User: The target is a helix-turn-helix domain-containing protein from Shewanella.

Target sequence: MQLHEKGRFRMAKAAAASGAKLLAMGRRLRQMTQEEVASAYGVNVKTYRRWEKGQSPVPYDDLCAICADIFALDLFNLRGLADAA

Starting nanobody (both chains numbered sequentially): QVQLVETGGGLVQAGGSLRLSCAASGRTISTYVMAWFRQAPGTEREFVALITPKDFTLYADSVKGRFVISRDNDKNMAYLQMNSLKSEDTAIYYCGATDISKLNNPFSPSGYSYWGQGTQVTVSS

Structure prediction before any mutation:
Amino acid sequence: MQLHEKGRFRMAKAAAASGAKLLAMGRRLRQMTQEEVASAYGVNVKTYRRWEKGQSPVPYDDLCAICADIFALDLFNLRGLADAA
Amino acid sequence: QVQLVETGGGLVQAGGSLRLSCAASGRTISTYVMAWFRQAPGTEREFVALITPKDFTLYADSVKGRFVISRDNDKNMAYLQMNSLKSEDTAIYYCGATDISKLNNPFSPSGYSYWGQGTQVTVSS
């Protein structure tokens, strides 16, 4: 068997969940507005909105800091569920 | 202190439907994340669905499109509508709750402060 999961086609082989998806999911779990996240982190809200829409890739360090410091969510678990959602 | 009691489990044929209820008491659940987990024999308790105080929902991939989680804060209830049931859905279903301010690991049993005793769902072919 070429892969043990041949009977299932996961988007994860072609695409892992983006930083945009992780930001949106974490924000909604914490029930925050985009403005609230941007203000709490100290980034321009237009920049944050572009990150969340996938119009600009969120830098990895910013993604990690927002998830850890603003959302207080385990990034590994968030990434796993976002891939499955 | 929150107490949770699940009802609505039973035996159902594949393709059928069941609706589980989770009655909460002790405190209102208006600020709580409510979740359903399930455990089949010989497995770990696994995430099924969650709903936040403002009705944001997330589902495990295996149940997406078939199950619907909901809540009624006035009645202090959470629900799981299970449609198109499969034999793989056979498990004990548990209702879990945690205050949203304490949410850290929403997809693991360790992320929830309160649990019911569970209700058995059995799907026959």

Advisor: Every structure and effect on binding described here is computed, not measured.

User: The binder's Leu50, in CDR2, rests against target Leu29. What would you expect p.Leu50Met to do to binding strength, if anything?

Advisor: Probably nothing, so the starting design remains the current lead. Methionine still meets Leu29, and is likely similar enough in size and hydrophobicity to fill the same space.

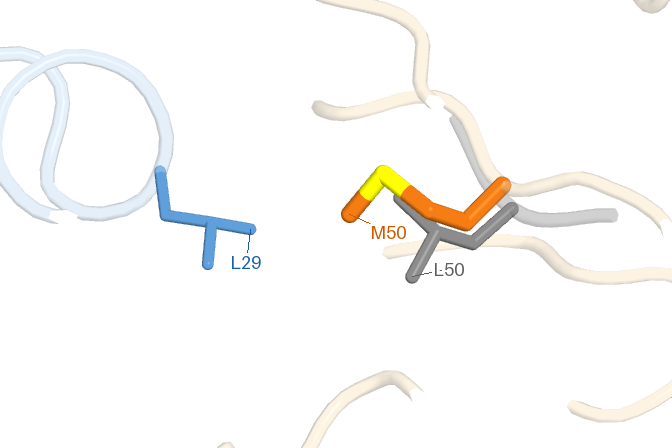
Position 50 with p.Leu50Met beside target Leu29, with the old side chain gray, the new one orange and the target blue. In every panel, a dashed line is a polar contact in that particular model; the description keeps to bonds found in a majority of the models.

User: Binder Pro53, also in CDR2, touches target Gln31. True or false: with p.Pro53Leu, predicted binding falls below the current lead's.

Advisor: True, and the substitution is dropped. No reliable pose emerges, so the reason is uncertain, but leucine may be too bulky or greasy beside polar Gln31.

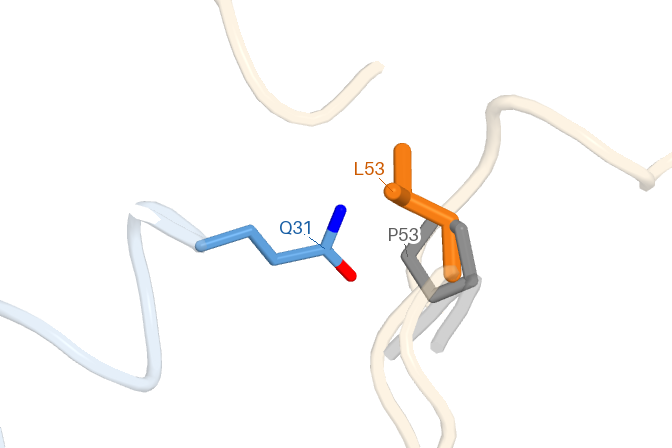
The p.Pro53Leu variant laid onto the earlier pose, near target Gln31.

User: Leu58 in CDR2 contacts target Met25, Leu29 and Leu81. Is p.Leu58Ile predicted to be the better binder?

Advisor: Yes, far better, and it becomes the current lead. Ile58 keeps Met25 and Leu29 but loses Leu81. In CDR3, Leu103 reaches target Leu73, and Asn104 forms a backbone hydrogen bond with target Asp74. The contacts at 58 don't explain the gain; isoleucine's branching near the backbone may help seat the whole binder.

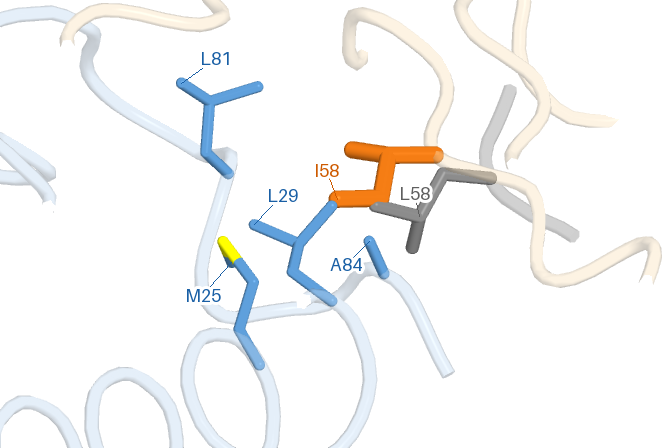
The p.Leu58Ile site with target Met25, Leu29, Leu81 and Ala84.

User: Binder Phe56 lies against target Arg28 and Leu29, and Phe107 in CDR3 against target Met25, Leu75 and Leu81. How does p.Phe56His/p.Phe107Leu affect the computed favourability of binding?

Advisor: It goes down sharply, and neither is kept. The model finds no dependable pose. Histidine is more polar and leucine reshapes the packing, but either could be responsible.

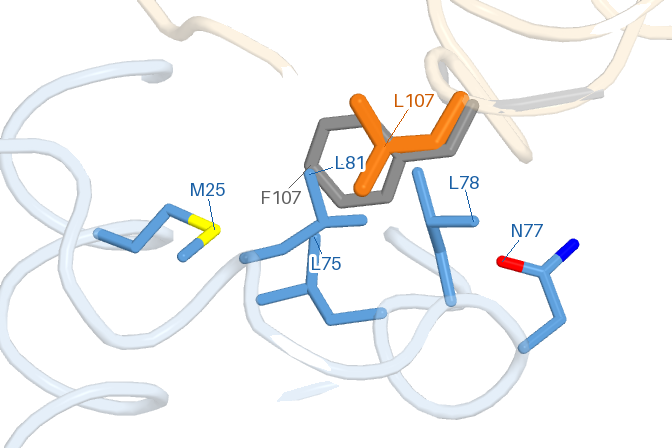
The p.Phe107Leu site, laid onto the earlier pose, with target Met25, Leu75 and Leu81.

User: Asn105 in CDR3 only grazes target Asp74. Claim: p.Asn105Leu and the current lead are predicted to bind about equally. True or false?

Advisor: False; the variant is predicted to bind far better and takes the lead. Leu105 lies against target Asp74 and Asn77, while binder Phe107 gains a backbone hydrogen bond to Asn77 and Pro106 reaches target Leu29. Even polar residues offer carbon surfaces, and leucine probably covers these more snugly than asparagine.

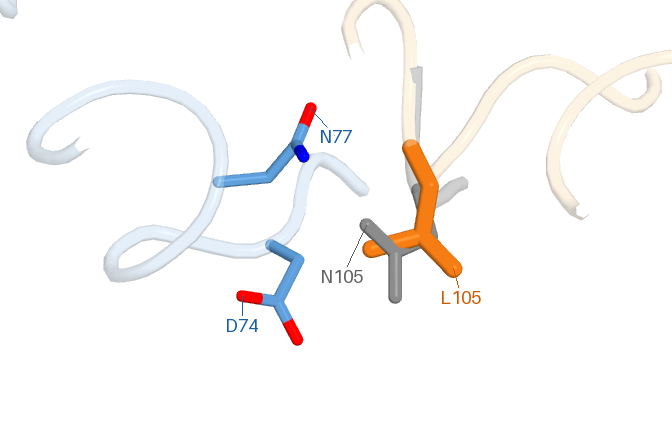
The p.Asn105Leu site with target Asp74 and Asn77.

User: Binder Pro53 now just brushes target Gln31, while Lys54 touches it and makes a backbone hydrogen bond to it. What would you expect from p.Pro53Asn/p.Lys54Asn?

Advisor: Probably no change in strength, so the current lead stays. Both asparagines hydrogen-bond to Gln31, but binder Thr52 loses its own bond to it and its contact with target Leu29. The gains and losses may cancel.

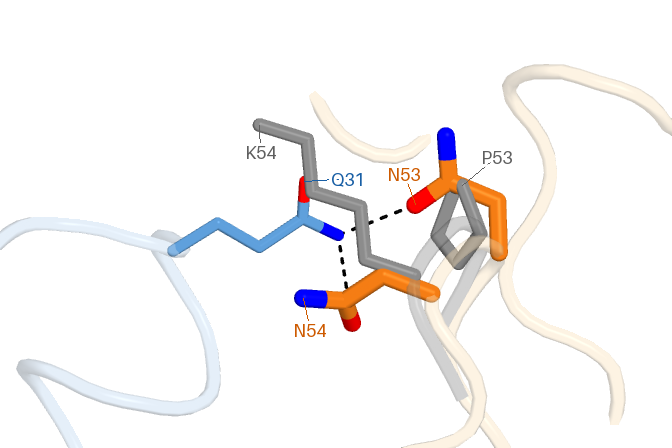
The p.Pro53Asn/p.Lys54Asn sites with target Gln31.

User: Binder Phe107 now touches target Met25, Asn77, Leu78 and Leu81, with a backbone hydrogen bond to Asn77. True or false: p.Phe107Ile is predicted to bind less well than the current lead.

Advisor: True, much less well, and it is discarded. Ile107 retains Asn77 and Leu81 but misses Met25 and Leu78, and binder Leu103 leaves target Leu73. Reach may be only part of the story, since branching near the backbone could also sit awkwardly in this loop.

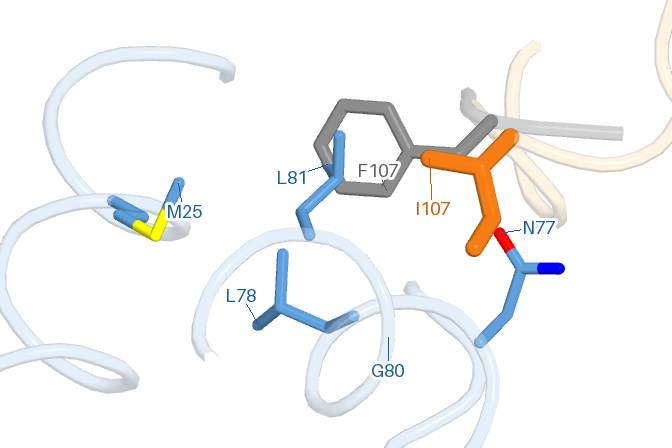
The p.Phe107Ile site with target Met25, Asn77, Leu78 and Leu81.

User: Leu103 in CDR3 touches target Leu73 and hydrogen-bonds through its backbone to target Arg30. Is p.Leu103Ile the better binder in the predictions?

Advisor: No, it is predicted worse, so Leu103 stays. The Arg30 bond survives, but Ile103 no longer meets Leu73. Leucine carries its bulk farther from the backbone, which probably suits that gap.

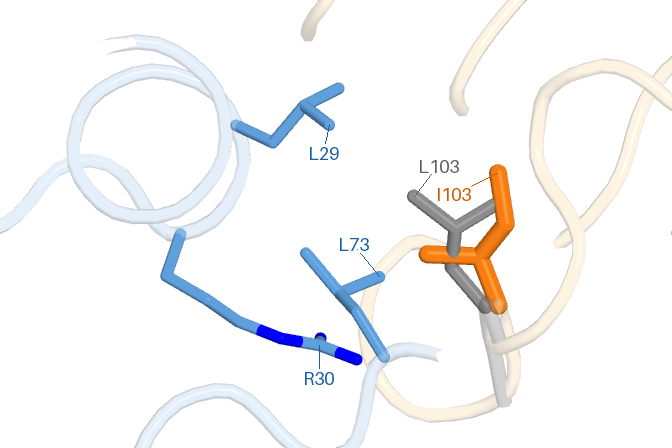
The p.Leu103Ile site with target Leu29, Arg30 and Leu73.

User: Binder Leu50 still sits on target Leu29. What happens to the modelled favourability of binding with p.Leu50Tyr?

Advisor: It drops steeply, and the current lead stands. No trustworthy pose is found. Since methionine is tolerated, the space probably accepts a flexible hydrophobic chain but not a large ring with a hydroxyl.

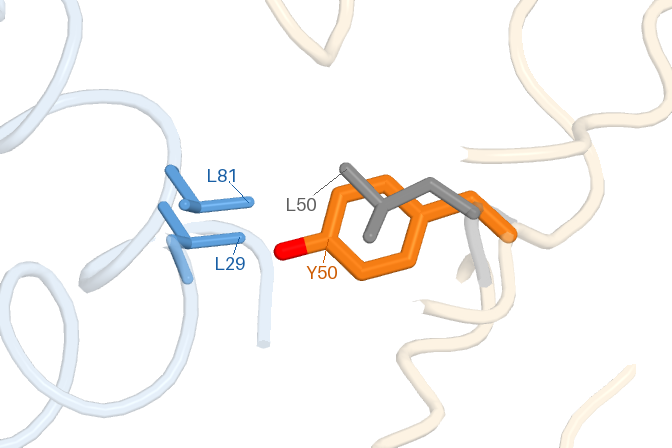
The p.Leu50Tyr variant laid onto the earlier pose, with target Leu29 and Leu81.

User: Ile100 in CDR3 touches target Gln31 and makes a backbone hydrogen bond to target Arg30; binder Leu105 covers target Asp74 and Asn77. Claim: p.Ile100His/p.Leu105Asn leaves predicted binding about the same. True or false?

Advisor: False; predicted binding is far worse, and both are rejected. Neither new residue holds a stable contact, the binder shifts, and its Thr52 and Lys54 lose their hydrogen bonds to Gln31. Undoing the useful Leu105 probably contributes, while histidine's share is unknown.

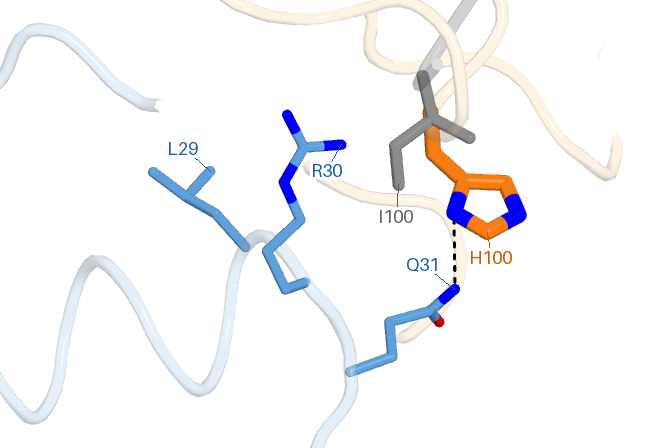
The p.Ile100His site with target Leu29, Arg30 and Gln31.

User: Binder Lys54 touches target Gln31 and bonds to it through the backbone. What would you expect p.Lys54Asn alone to do?

Advisor: Probably nothing to binding strength, and it is not carried forward. Asn54 keeps both interactions, though binder Thr52 loses its bond to Gln31. Lysine's positive charge appears dispensable here.

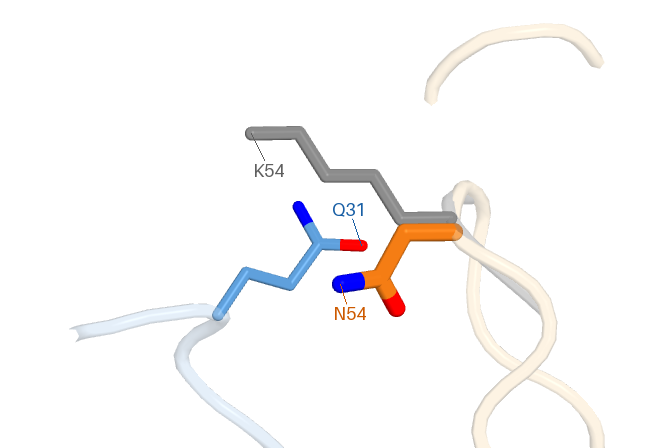
The p.Lys54Asn site with target Gln31.

User: Binder Leu105 covers target Asp74 and Asn77, and Phe107 spans target Met25, Asn77, Leu78 and Leu81. True or false: p.Leu105Pro/p.Phe107Ile is expected to bind less well than the current lead.

Advisor: True, by a wide margin, so neither is adopted. Pro105 touches only Asn77, and Ile107 only Leu81. Binder Asn104 and Ser108 lose hydrogen bonds to Asp74 and Asn77, respectively. Ile107 is already unfavourable alone, so proline's role is unclear.

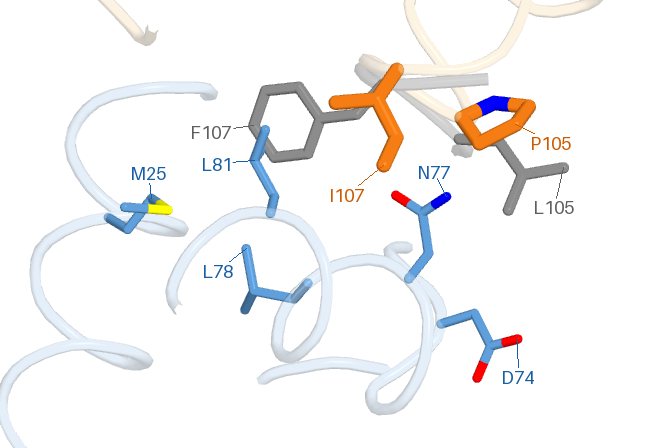
The p.Leu105Pro/p.Phe107Ile sites with target Met25, Asp74, Asn77, Leu78 and Leu81.

User: Tyr59 in CDR2 scarcely reaches target Leu81, and binder Phe107 has those same four partners. Is p.Tyr59Ser/p.Phe107Asn predicted to be the better binder?

Advisor: Yes, predicted better, and it is the new lead. Ser59 skims target Ala84 and Ala85. Asn107 touches Asn77 and Leu81 and keeps the backbone bond to Asn77. Binder Ile58 regains Leu81, and framework Asp61 forms a backbone hydrogen bond with Ala84.

Smaller side chains may let the target's last helix settle closer, though neither substitution can be credited alone. Asn107 has the same partners as the lone Ile107, so its contacts don't explain the difference.

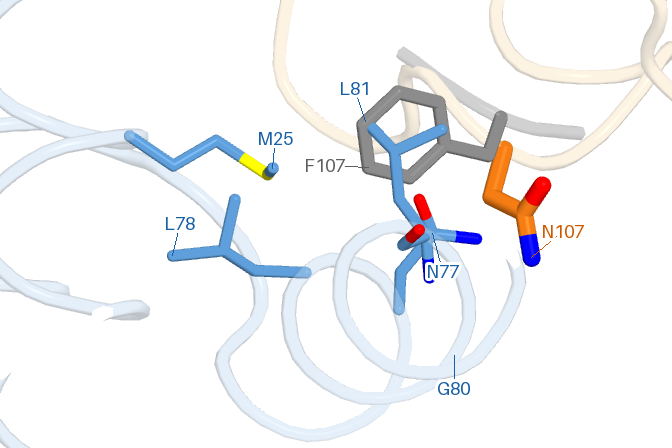
The p.Phe107Asn site with target Met25, Asn77, Leu78 and Leu81.

User: In this lead, binder Leu105 still contacts target Asp74 and Asn77. How does p.Leu105Asn affect the predicted favourability of binding?

Advisor: It falls a long way, so leucine stays. Asn105 touches Asn77 but not Asp74. Binder Leu103 also loses target Leu73, and Asn104 loses a hydrogen bond to the backbone of target Ala72. This isolated reversal suggests that Leu105 steadies the neighbouring stretch of CDR3.

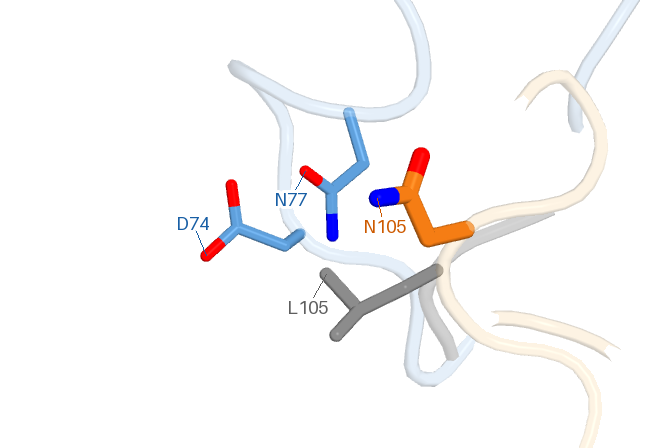
The p.Leu105Asn site with target Asp74 and Asn77.

User: Binder Ser59 skims target Ala84 and Ala85, and Asn104 hydrogen-bonds to the backbones of target Ala72 and Asp74. Claim: p.Ser59Val/p.Asn104Phe is predicted to match the current lead. True or false?

Advisor: False; it is predicted to bind better and becomes the current lead. Val59 only brushes Ala85. Phe104 gives up the Ala72 bond, keeps the backbone bond with Asp74, and lies across target Ala72, Leu73 and Asp74. A broad ring plausibly suits this loop, but valine's contribution cannot be separated out.

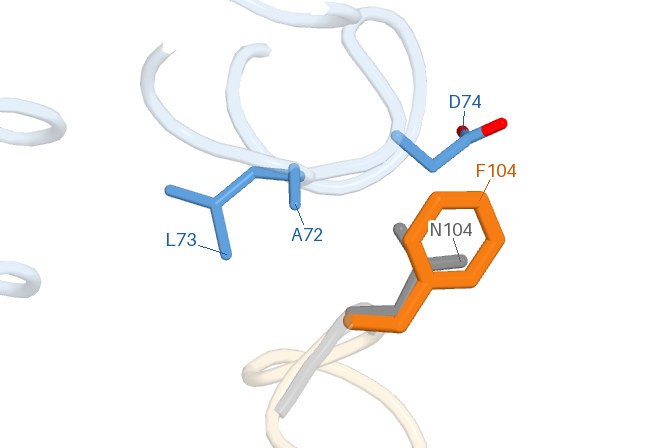
The p.Asn104Phe site with target Ala72, Leu73 and Asp74.

User: Binder Phe104 covers target Ala72, Leu73 and Asp74, and Leu105 meets target Asp74 and Asn77. What would you expect p.Phe104Leu/p.Leu105Pro to do to binding?

Advisor: Probably weaken it greatly, so both are dropped. Leu104 keeps Ala72 and Leu73, and Pro105 keeps Asn77, but both lose Asp74, including the backbone bond. Binder Asn107 and Ser108 lose their hydrogen bonds to Asn77. The smaller side chains or proline's constrained backbone could be loosening the loop.

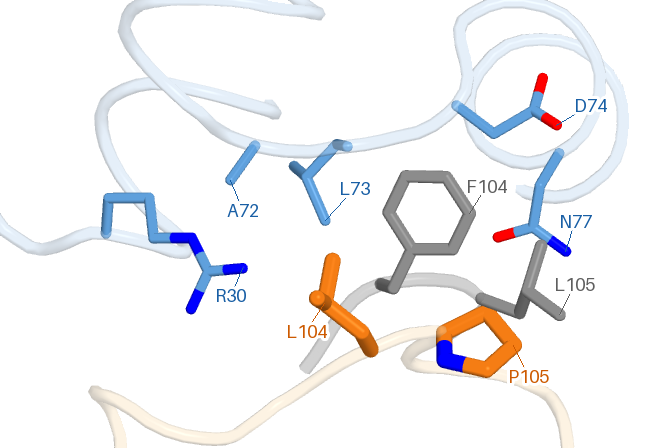
The p.Phe104Leu/p.Leu105Pro sites with target Ala72, Leu73, Asp74 and Asn77.

User: Which design is best overall?

Advisor: The one carrying p.Leu58Ile/p.Tyr59Val/p.Asn104Phe/p.Asn105Leu/p.Phe107Asn. It is predicted to bind far better than the start, with a confidently modelled interface.

Its sequence: QVQLVETGGGLVQAGGSLRLSCAASGRTISTYVMAWFRQAPGTEREFVALITPKDFTIVADSVKGRFVISRDNDKNMAYLQMNSLKSEDTAIYYCGATDISKLFLPNSPSGYSYWGQGTQVTVSS

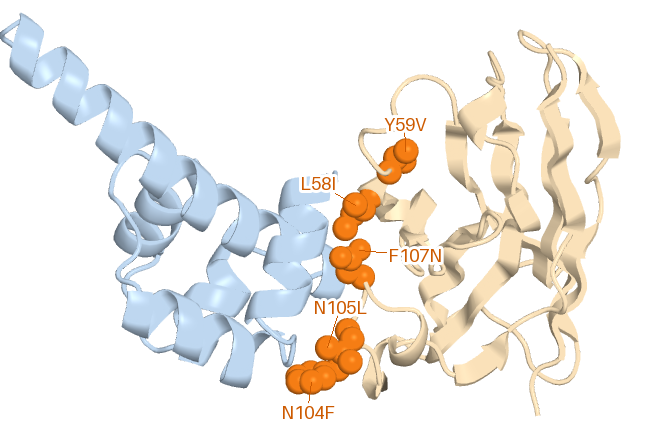
The final complex, with the target pale blue, the binder pale orange and side chains that differ from the start as orange spheres.

User: What does this target want from a binder?

Advisor: The predictions favour hydrophobic cover for the target's helical Met25, Leu29 and Leu81. The binder supplies this with isoleucine at 58, leucine or methionine at 50, and Phe47 and Phe56, whose individual importance is untested. Target Arg30 and Gln31 take hydrogen bonds from binder Thr52 and the backbones of 54, 100 and 103, and position 54 accepts lysine or asparagine.

Along target Ala72 to Asn77, the predictions favour leucine at binder 103 and especially 105, with hydrogen bonds from 104, 107 and 108 to Asp74 and Asn77. Phenylalanine at 104 and asparagine at 107 also look suitable, though each arrives alongside a change at 59.

They disfavour tyrosine at binder 50, leucine at 53, isoleucine at 103 or 107, and asparagine at 105. Histidine at 56 or 100, leucine at 104 or 107, and proline at 105 are suspect, but appear only in paired substitutions. Shape seems to matter as much as hydrophobicity: swapping leucine for isoleucine helps predicted binding at 58 and harms it at 103.